Biochemist: The target is bacterial Endonuclease V.

Target sequence: MNFPELHGWDLSATEAVALQRELAQRVDLTPRLGDCRILAGADISYNKFSTTLYATIVVIAWPSGDVLETQDVVAEQTFPYIPGLLSFRELPPFLTAFRRLQTVPDVVICDGQGIAHPRRFGVAAHLGMWLGIPTIGCGKSRLCGTFTPPDLPRGSTSPLMDHDQRIGTVVRTRTGINPLFVSPGHAVSHEQAVEVVLMASPKYRLPETTRLADHRVNLLRQQANAAAAESPAYPDADSSENLLNSDTPEAD

Starting minibinder: GLTPEERAKLERAAIEWRASVAKYLARSKSSKAEPPEDYLELFIDFLRELFGADRVADFVKEIRAQ

The two are predicted to dock like this:
Amino acid sequence: MNFPELHGWDLSATEAVALQRELAQRVDLTPRLGDCRILAGADISYNKFSTTLYATIVVIAWPSGDVLETQDVVAEQTFPYIPGLLSFRELPPFLTAFRRLQTVPDVVICDGQGIAHPRRFGVAAHLGMWLGIPTIGCGKSRLCGTFTPPDLPRGSTSPLMDHDQRIGTVVRTRTGINPLFVSPGHAVSHEQAVEVVLMASPKYRLPETTRLADHRVNLLRQQANAAAAESPAYPDADSSENLLNSDTPEAD
Amino acid sequence: GLTPEERAKLERAAIEWRASVAKYLARSKSSKAEPPEDYLELFIDFLRELFGADRVADFVKEIRAQ
């Protein structure tokens, strides 16, 4: 894919926070997504305490689910793990993979947050600003905000609120299974983000893009571990943006 | 105050964060790399942002003492 350079990467952590606040003002929550025929998933994995990042983009045709393209990147981190600034660590390998991408997706679903973030600028928002296409954050865990549990049937929703601001939607994608935390990244409304996540999750809790990207990136990391005398520790199941997994109320 | 589950998650996150920052500072060629204390303050600011200062006060006191 071709997209312009949005900003440089040689940033202090203080400059990164300032940049988040600036770019968050430019996030577009209008419903710009048209037909969803080509979906992309993006995921990253790493061994605990390692500086090596494994990033994967999986592109599928919808509704067939056929894999059209994958792009894998192995890179050294160029920014440390700092809660609230995870996209400054994760986006460089994602953007390398997206620049190699021949198939342009209609939407990217990220395992992480969109605007459901203290500064309204999670990994999906940051990615969407770089790519200039619709992006959705679909997290397994809540980062911030409060909610009442949605009803148990598939399709039930509940707003995710930070004071009086809706920052996302808690979505029951599978009856009786823990919900997902869905938020717009860029160029998509709350309603479109929910519709896309439900559409892309016809059978399992997680969207098909998320499942395929997670499986592929973990296989990539495990194959690298098998080639070396590596620590057996695996990263947590999320994009590390959700270091503060609060309970999903229905899980008790 | 923090629940036991929240505290356990924060303790794990703090360990991972310290290791990542230490490795970054040891290997970084960037003129933008900050002193270790500035990364600690950013982590603390983030915790206060998520939980409110009162709920994390004891945890913040503990990680500053490390």

Structural biologist: The structures and the effects on binding are all computed, and none has been tested experimentally.

Biochemist: Is complex formation favoured or disfavoured by L to V at position 42?

Structural biologist: Strongly favoured, in the prediction. Both side chains sit against target A13 from the binder's second helix, and the mutant adds packing between binder E49 and target R119. The shorter valine probably fits this spot better. It joins the parent sequence.

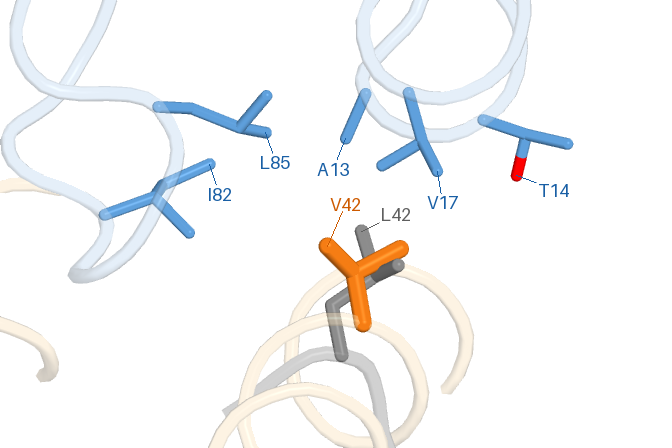
L to V at position 42 near target A13, with the old side chain gray, the new one orange and target residues blue. Throughout, dashed lines are the polar contacts of just the one model drawn; the description keeps to bonds found in a majority of the models.

Biochemist: Tell me whether E to L at position 16 is favourable or unfavourable for binding.

Structural biologist: Neither; it is modelled as neutral. This first-helix glutamate hydrogen-bonds to target Y46 and lies against Y81. Leucine gives up Y46 but keeps Y81 and reaches target K48, F49 and L243, which may compensate. The parent sequence keeps E16.

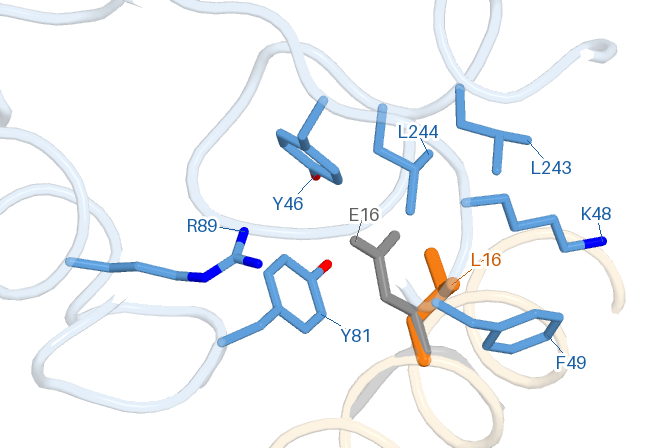
E to L at position 16, with target Y46, K48, F49, Y81 and L243.

Biochemist: Is R to N at position 27 expected to enhance or reduce affinity?

Structural biologist: It is expected to do neither. From the first helix, arginine makes a hydrogen bond to target T51 and a salt bridge to E76, while asparagine makes no lasting contact. Those polar links may be worth little against competing water. R27 stays.

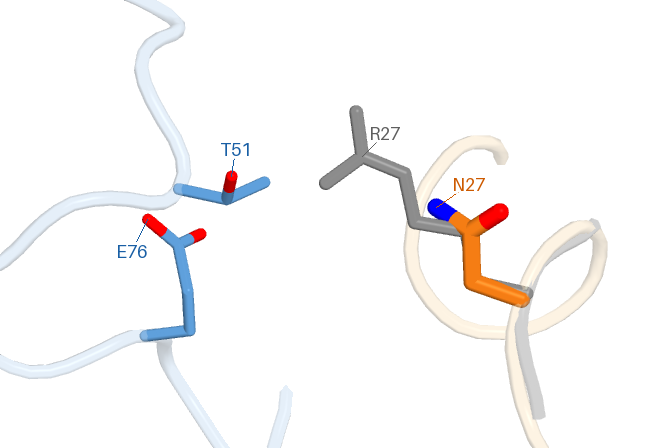
R to N at position 27, with target T51 and E76.

Biochemist: Is V to F at position 21 expected to increase affinity?

Structural biologist: No; a large decrease is expected. Either residue meets target P80 from the first helix, but in the mutant, binder K32 loses its salt bridge to target E15. The ring may be too bulky here, shifting the binder. V21 stays.

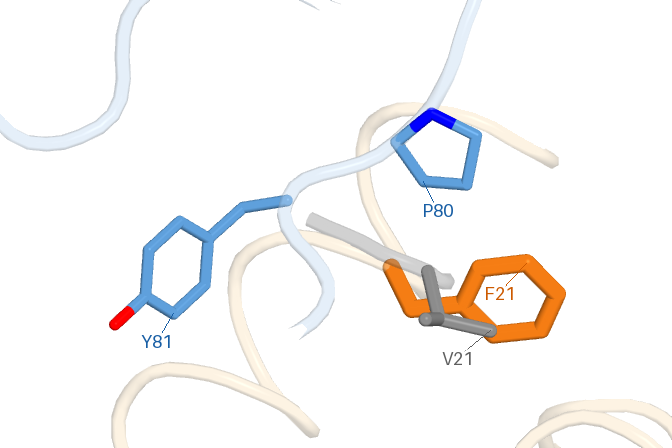
V to F at position 21, with target P80 and Y81.

Biochemist: I wonder whether D to V at position 38 makes this a weaker binder.

Structural biologist: Not weaker; it is predicted to be stronger, in fact. The second-helix aspartate has no stable contact, and valine only grazes target T14. Some contacts disappear elsewhere, including the salt bridge from binder R27 to target E76, so the contacts don't explain the gain. V38 enters the parent sequence.

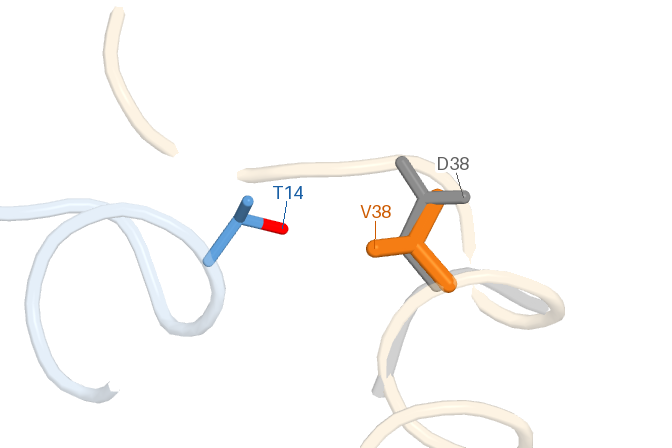
D to V at position 38, with target T14.

Biochemist: Does Y to E at position 39 favour or disfavour complex formation?

Structural biologist: It heavily disfavours it, as modelled. This second-helix tyrosine covers target A13 and I82, whereas glutamate hardly reaches A13. A charge is probably a poor substitute for a ring on that nonpolar patch, despite contacts gained by binder S20, K23 and R27. Y39 is retained.

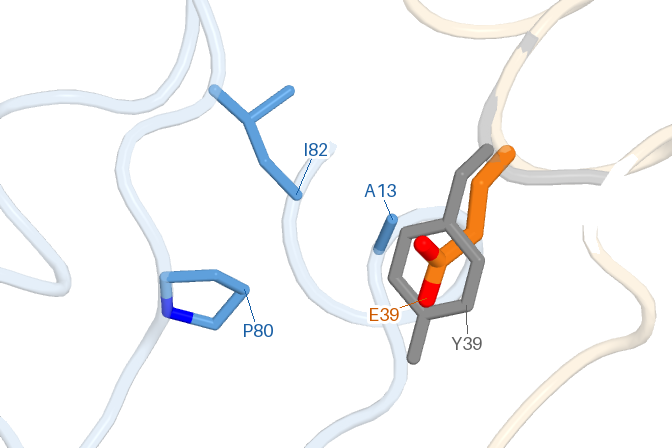
Y to E at position 39, with target A13, P80 and I82.

Biochemist: Is A to F at position 13 of the binder favourable or unfavourable?

Structural biologist: Very unfavourable for predicted binding. The first-helix alanine just brushes target Y81, P83 and L244. Phenylalanine presses against Y81, P83 and L243, but binder I15 loses target F49, and binder E16 loses target Y46. The ring seems to wedge its neighbours away, and the parent sequence keeps alanine.

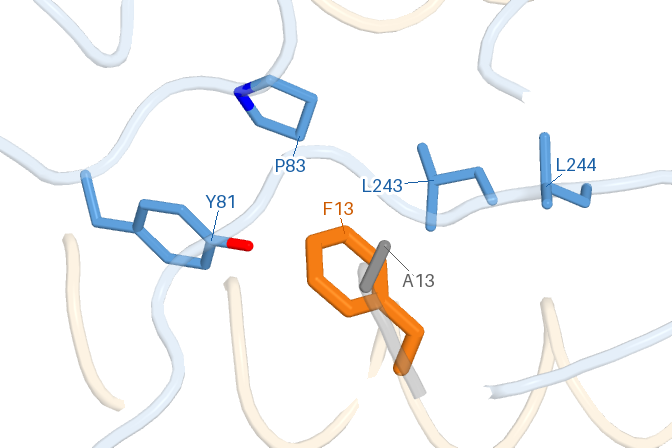
A to F at position 13, with target Y81, P83, L243 and L244.

Biochemist: Should R to A at position 12 be affinity-enhancing or affinity-reducing?

Structural biologist: It is expected to be neither. This first-helix arginine has no consistent partner, and alanine only skims target N242, so there is apparently little to lose. R12 stays.

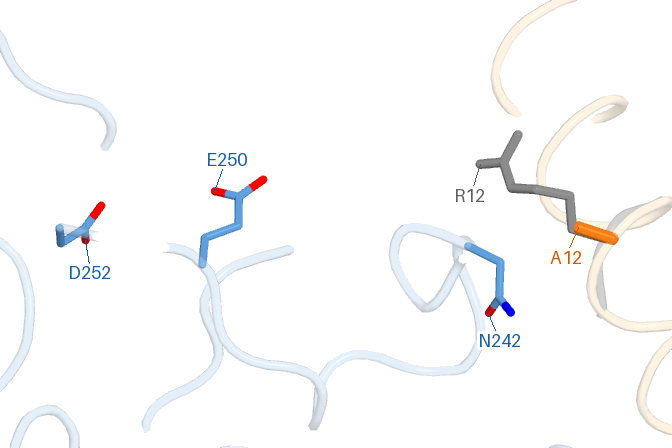
R to A at position 12, with target N242, E250 and D252.

Biochemist: Would you expect A to K at position 19 to raise affinity?

Structural biologist: No; no change is expected. Both residues rest on target F49 from the first helix, and lysine's extra length and charge find no new partner. A19 stays.

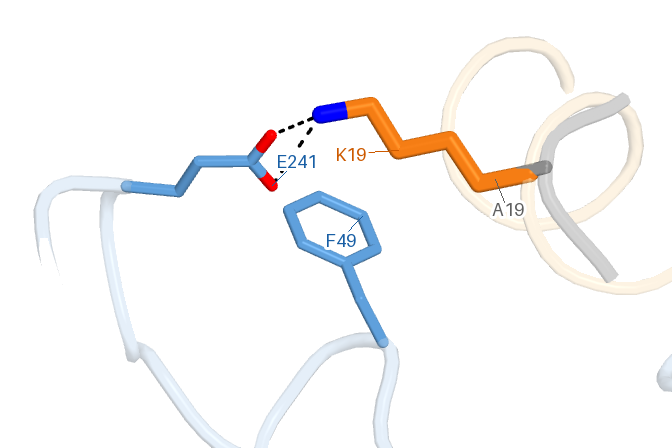
A to K at position 19, with target F49 and E241.

Biochemist: Might E to Q at position 16 weaken binding?

Structural biologist: The mutant is predicted to be no weaker, just equivalent. Glutamine preserves the hydrogen bond to target Y46 and the contact with Y81, suggesting that the charge is dispensable. The parent sequence is unchanged.

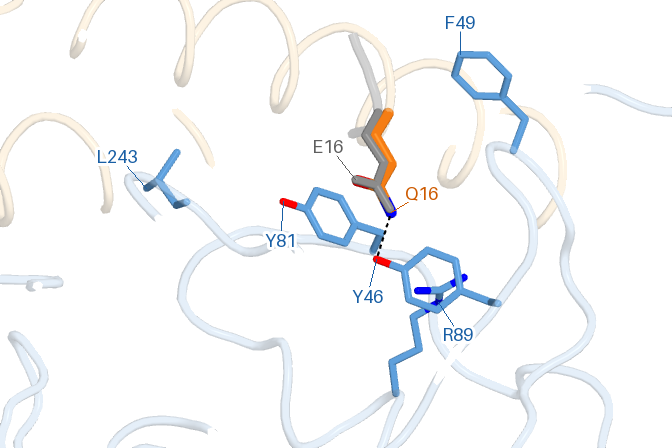
E to Q at position 16, with target Y46 and Y81.

Biochemist: Is complex formation favoured or disfavoured by S to D at position 20?

Structural biologist: Disfavoured, by prediction. The first-helix serine nestles against target Y81 and hydrogen-bonds to its backbone. Aspartate does too, and adds a bond to target Q77, but binder V21 loses packing with target P80, as does binder E16 with target Y46. Accommodating a larger, charged group may cost more than the new bond returns. S20 stays.

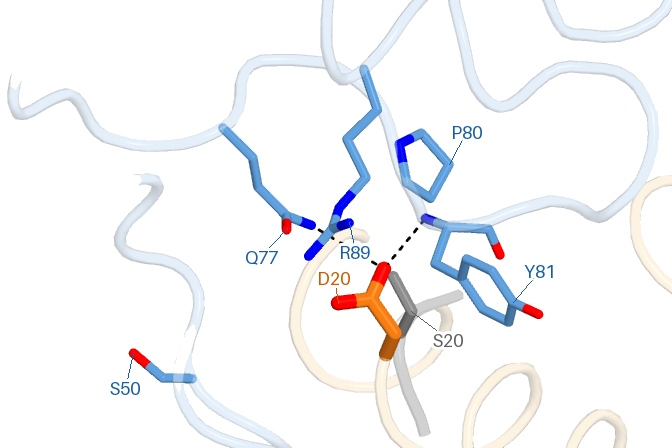
S to D at position 20, with target Q77, P80 and Y81.

Biochemist: Tell me whether E to D at position 34 is favourable or unfavourable.

Structural biologist: Neither; it looks neutral in the model. In the binder's loop, the shorter aspartate still touches target S12 and bonds to the A13 backbone, but drops glutamate's hydrogen bonds to S12 and T14. Contacts gained along the first helix may offset that. E34 remains.

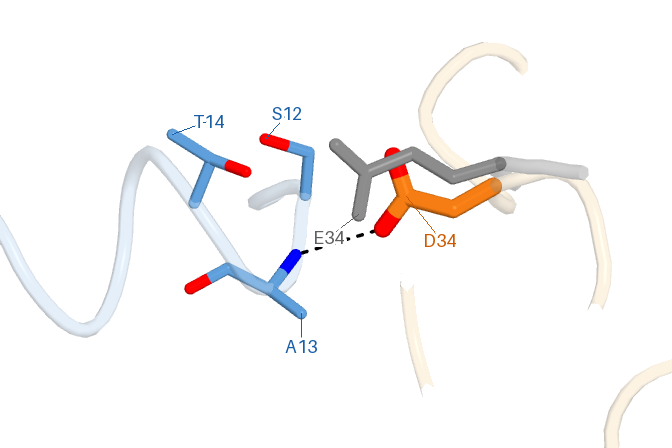
E to D at position 34, with target S12, A13 and T14.

Biochemist: With V38 now present, is E to L at position 16 expected to enhance or reduce affinity?

Structural biologist: Again, neither is expected. Leucine trades target Y46 for K48 and F49 while keeping Y81, so packing seems able to replace the hydrogen bond. The mutation is not carried forward.

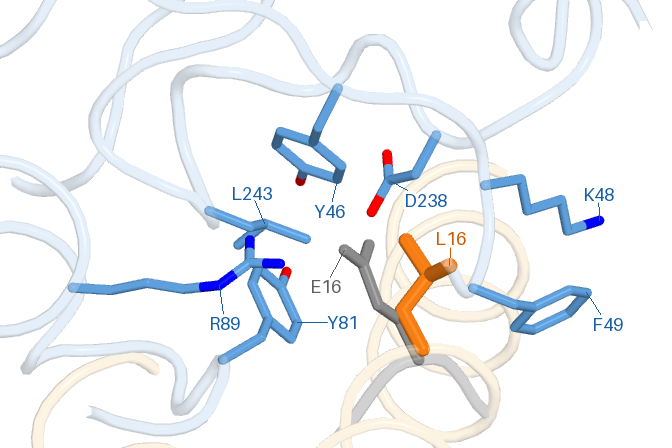
E to L at position 16, with target Y46, K48, F49 and Y81.

Biochemist: Are W to T at position 17 and F to Y at position 43, together, expected to increase affinity?

Structural biologist: Yes, an increase is expected. The first-helix tryptophan spreads over target Y81, I82 and P83; threonine instead hydrogen-bonds to the Y81 backbone. On the second helix, tyrosine meets target P83 as phenylalanine does. Binder S20 gains hydrogen bonds to target Q77 and packing with P80, while binder E34 loses its bonds to target T14. A smaller residue 17 may let the helix settle closer, but neither mutation can be credited alone. Both join the parent sequence.

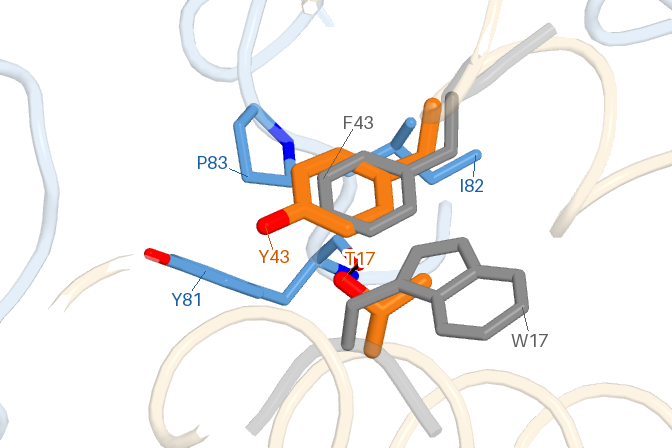
W to T at position 17 and F to Y at position 43, with target Y81, I82 and P83.

Biochemist: I wonder whether R to Y at position 12 with F to Y at position 46 gives a weaker binder.

Structural biologist: Not weaker, just equivalent, as computed. Binder Y12 reaches target K48, where arginine has no regular contact. At position 46, in the second helix, either ring lies on target P83, G84 and P118, and the added hydroxyl finds no hydrogen bond to the target. Neither mutation is kept.

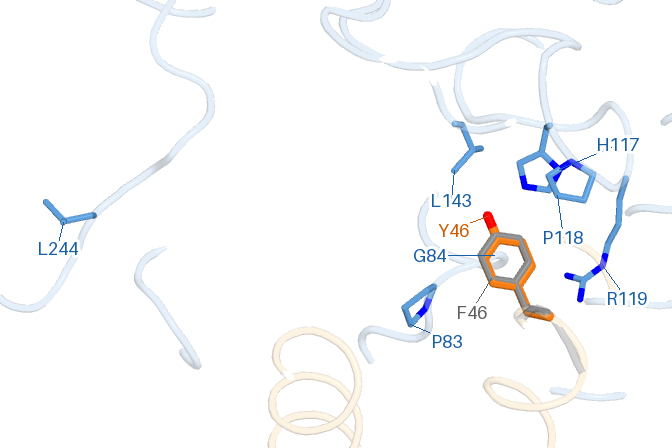
F to Y at position 46, with target P83, G84 and P118.

Biochemist: Does L to M at position 10 favour or disfavour the complex?

Structural biologist: Neither; predicted formation is unaffected. The first-helix leucine leans on target L243, whereas methionine only grazes target E250, and binder R27 loses its bond to target T51. Both lost contacts appear dispensable. L10 stays.

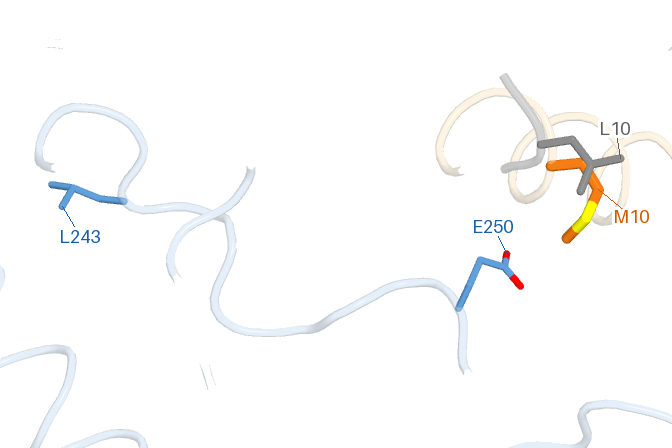
L to M at position 10, with target L243 and E250.

Biochemist: Which sequence ranks best overall?

Structural biologist: The one combining T17, V38, V42 and Y43. Its predicted binding is far better than that of the starting design, and its interface is modelled with confidence.

Best sequence: GLTPEERAKLERAAIETRASVAKYLARSKSSKAEPPEVYLEVYIDFLRELFGADRVADFVKEIRAQ

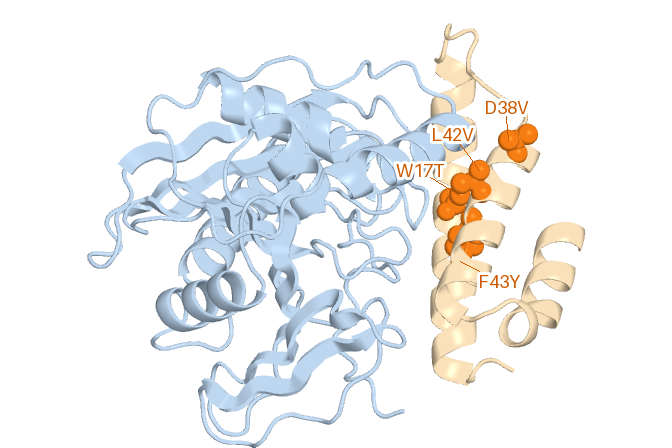
The whole final complex, with the target pale blue, the binder pale orange and side chains that differ from the start as orange spheres.

Biochemist: What does this target want from a binder?

Structural biologist: The predictions favour compact side chains where the first helix meets the target loop from Q77 to P83: alanine at 13, serine at 20 and valine at 21. Threonine at 17, which like binder S20 bonds to the target Y81 backbone, is favoured when paired with tyrosine at 43.

On the second helix, they favour an aromatic ring at 39 over target A13 and I82, with valine at 42 and, for unclear reasons, at 38. Rings at 43 and 46 cover target P83, although no mutant tests a nonaromatic residue there. Binder positions 10, 12, 16, 19, 27 and 34 tolerate the substitutions tried.

The changes to avoid, according to the predictions, are a bulky ring at 13 or 21 and an acidic residue at 20 or 39, even when they bring extra contacts.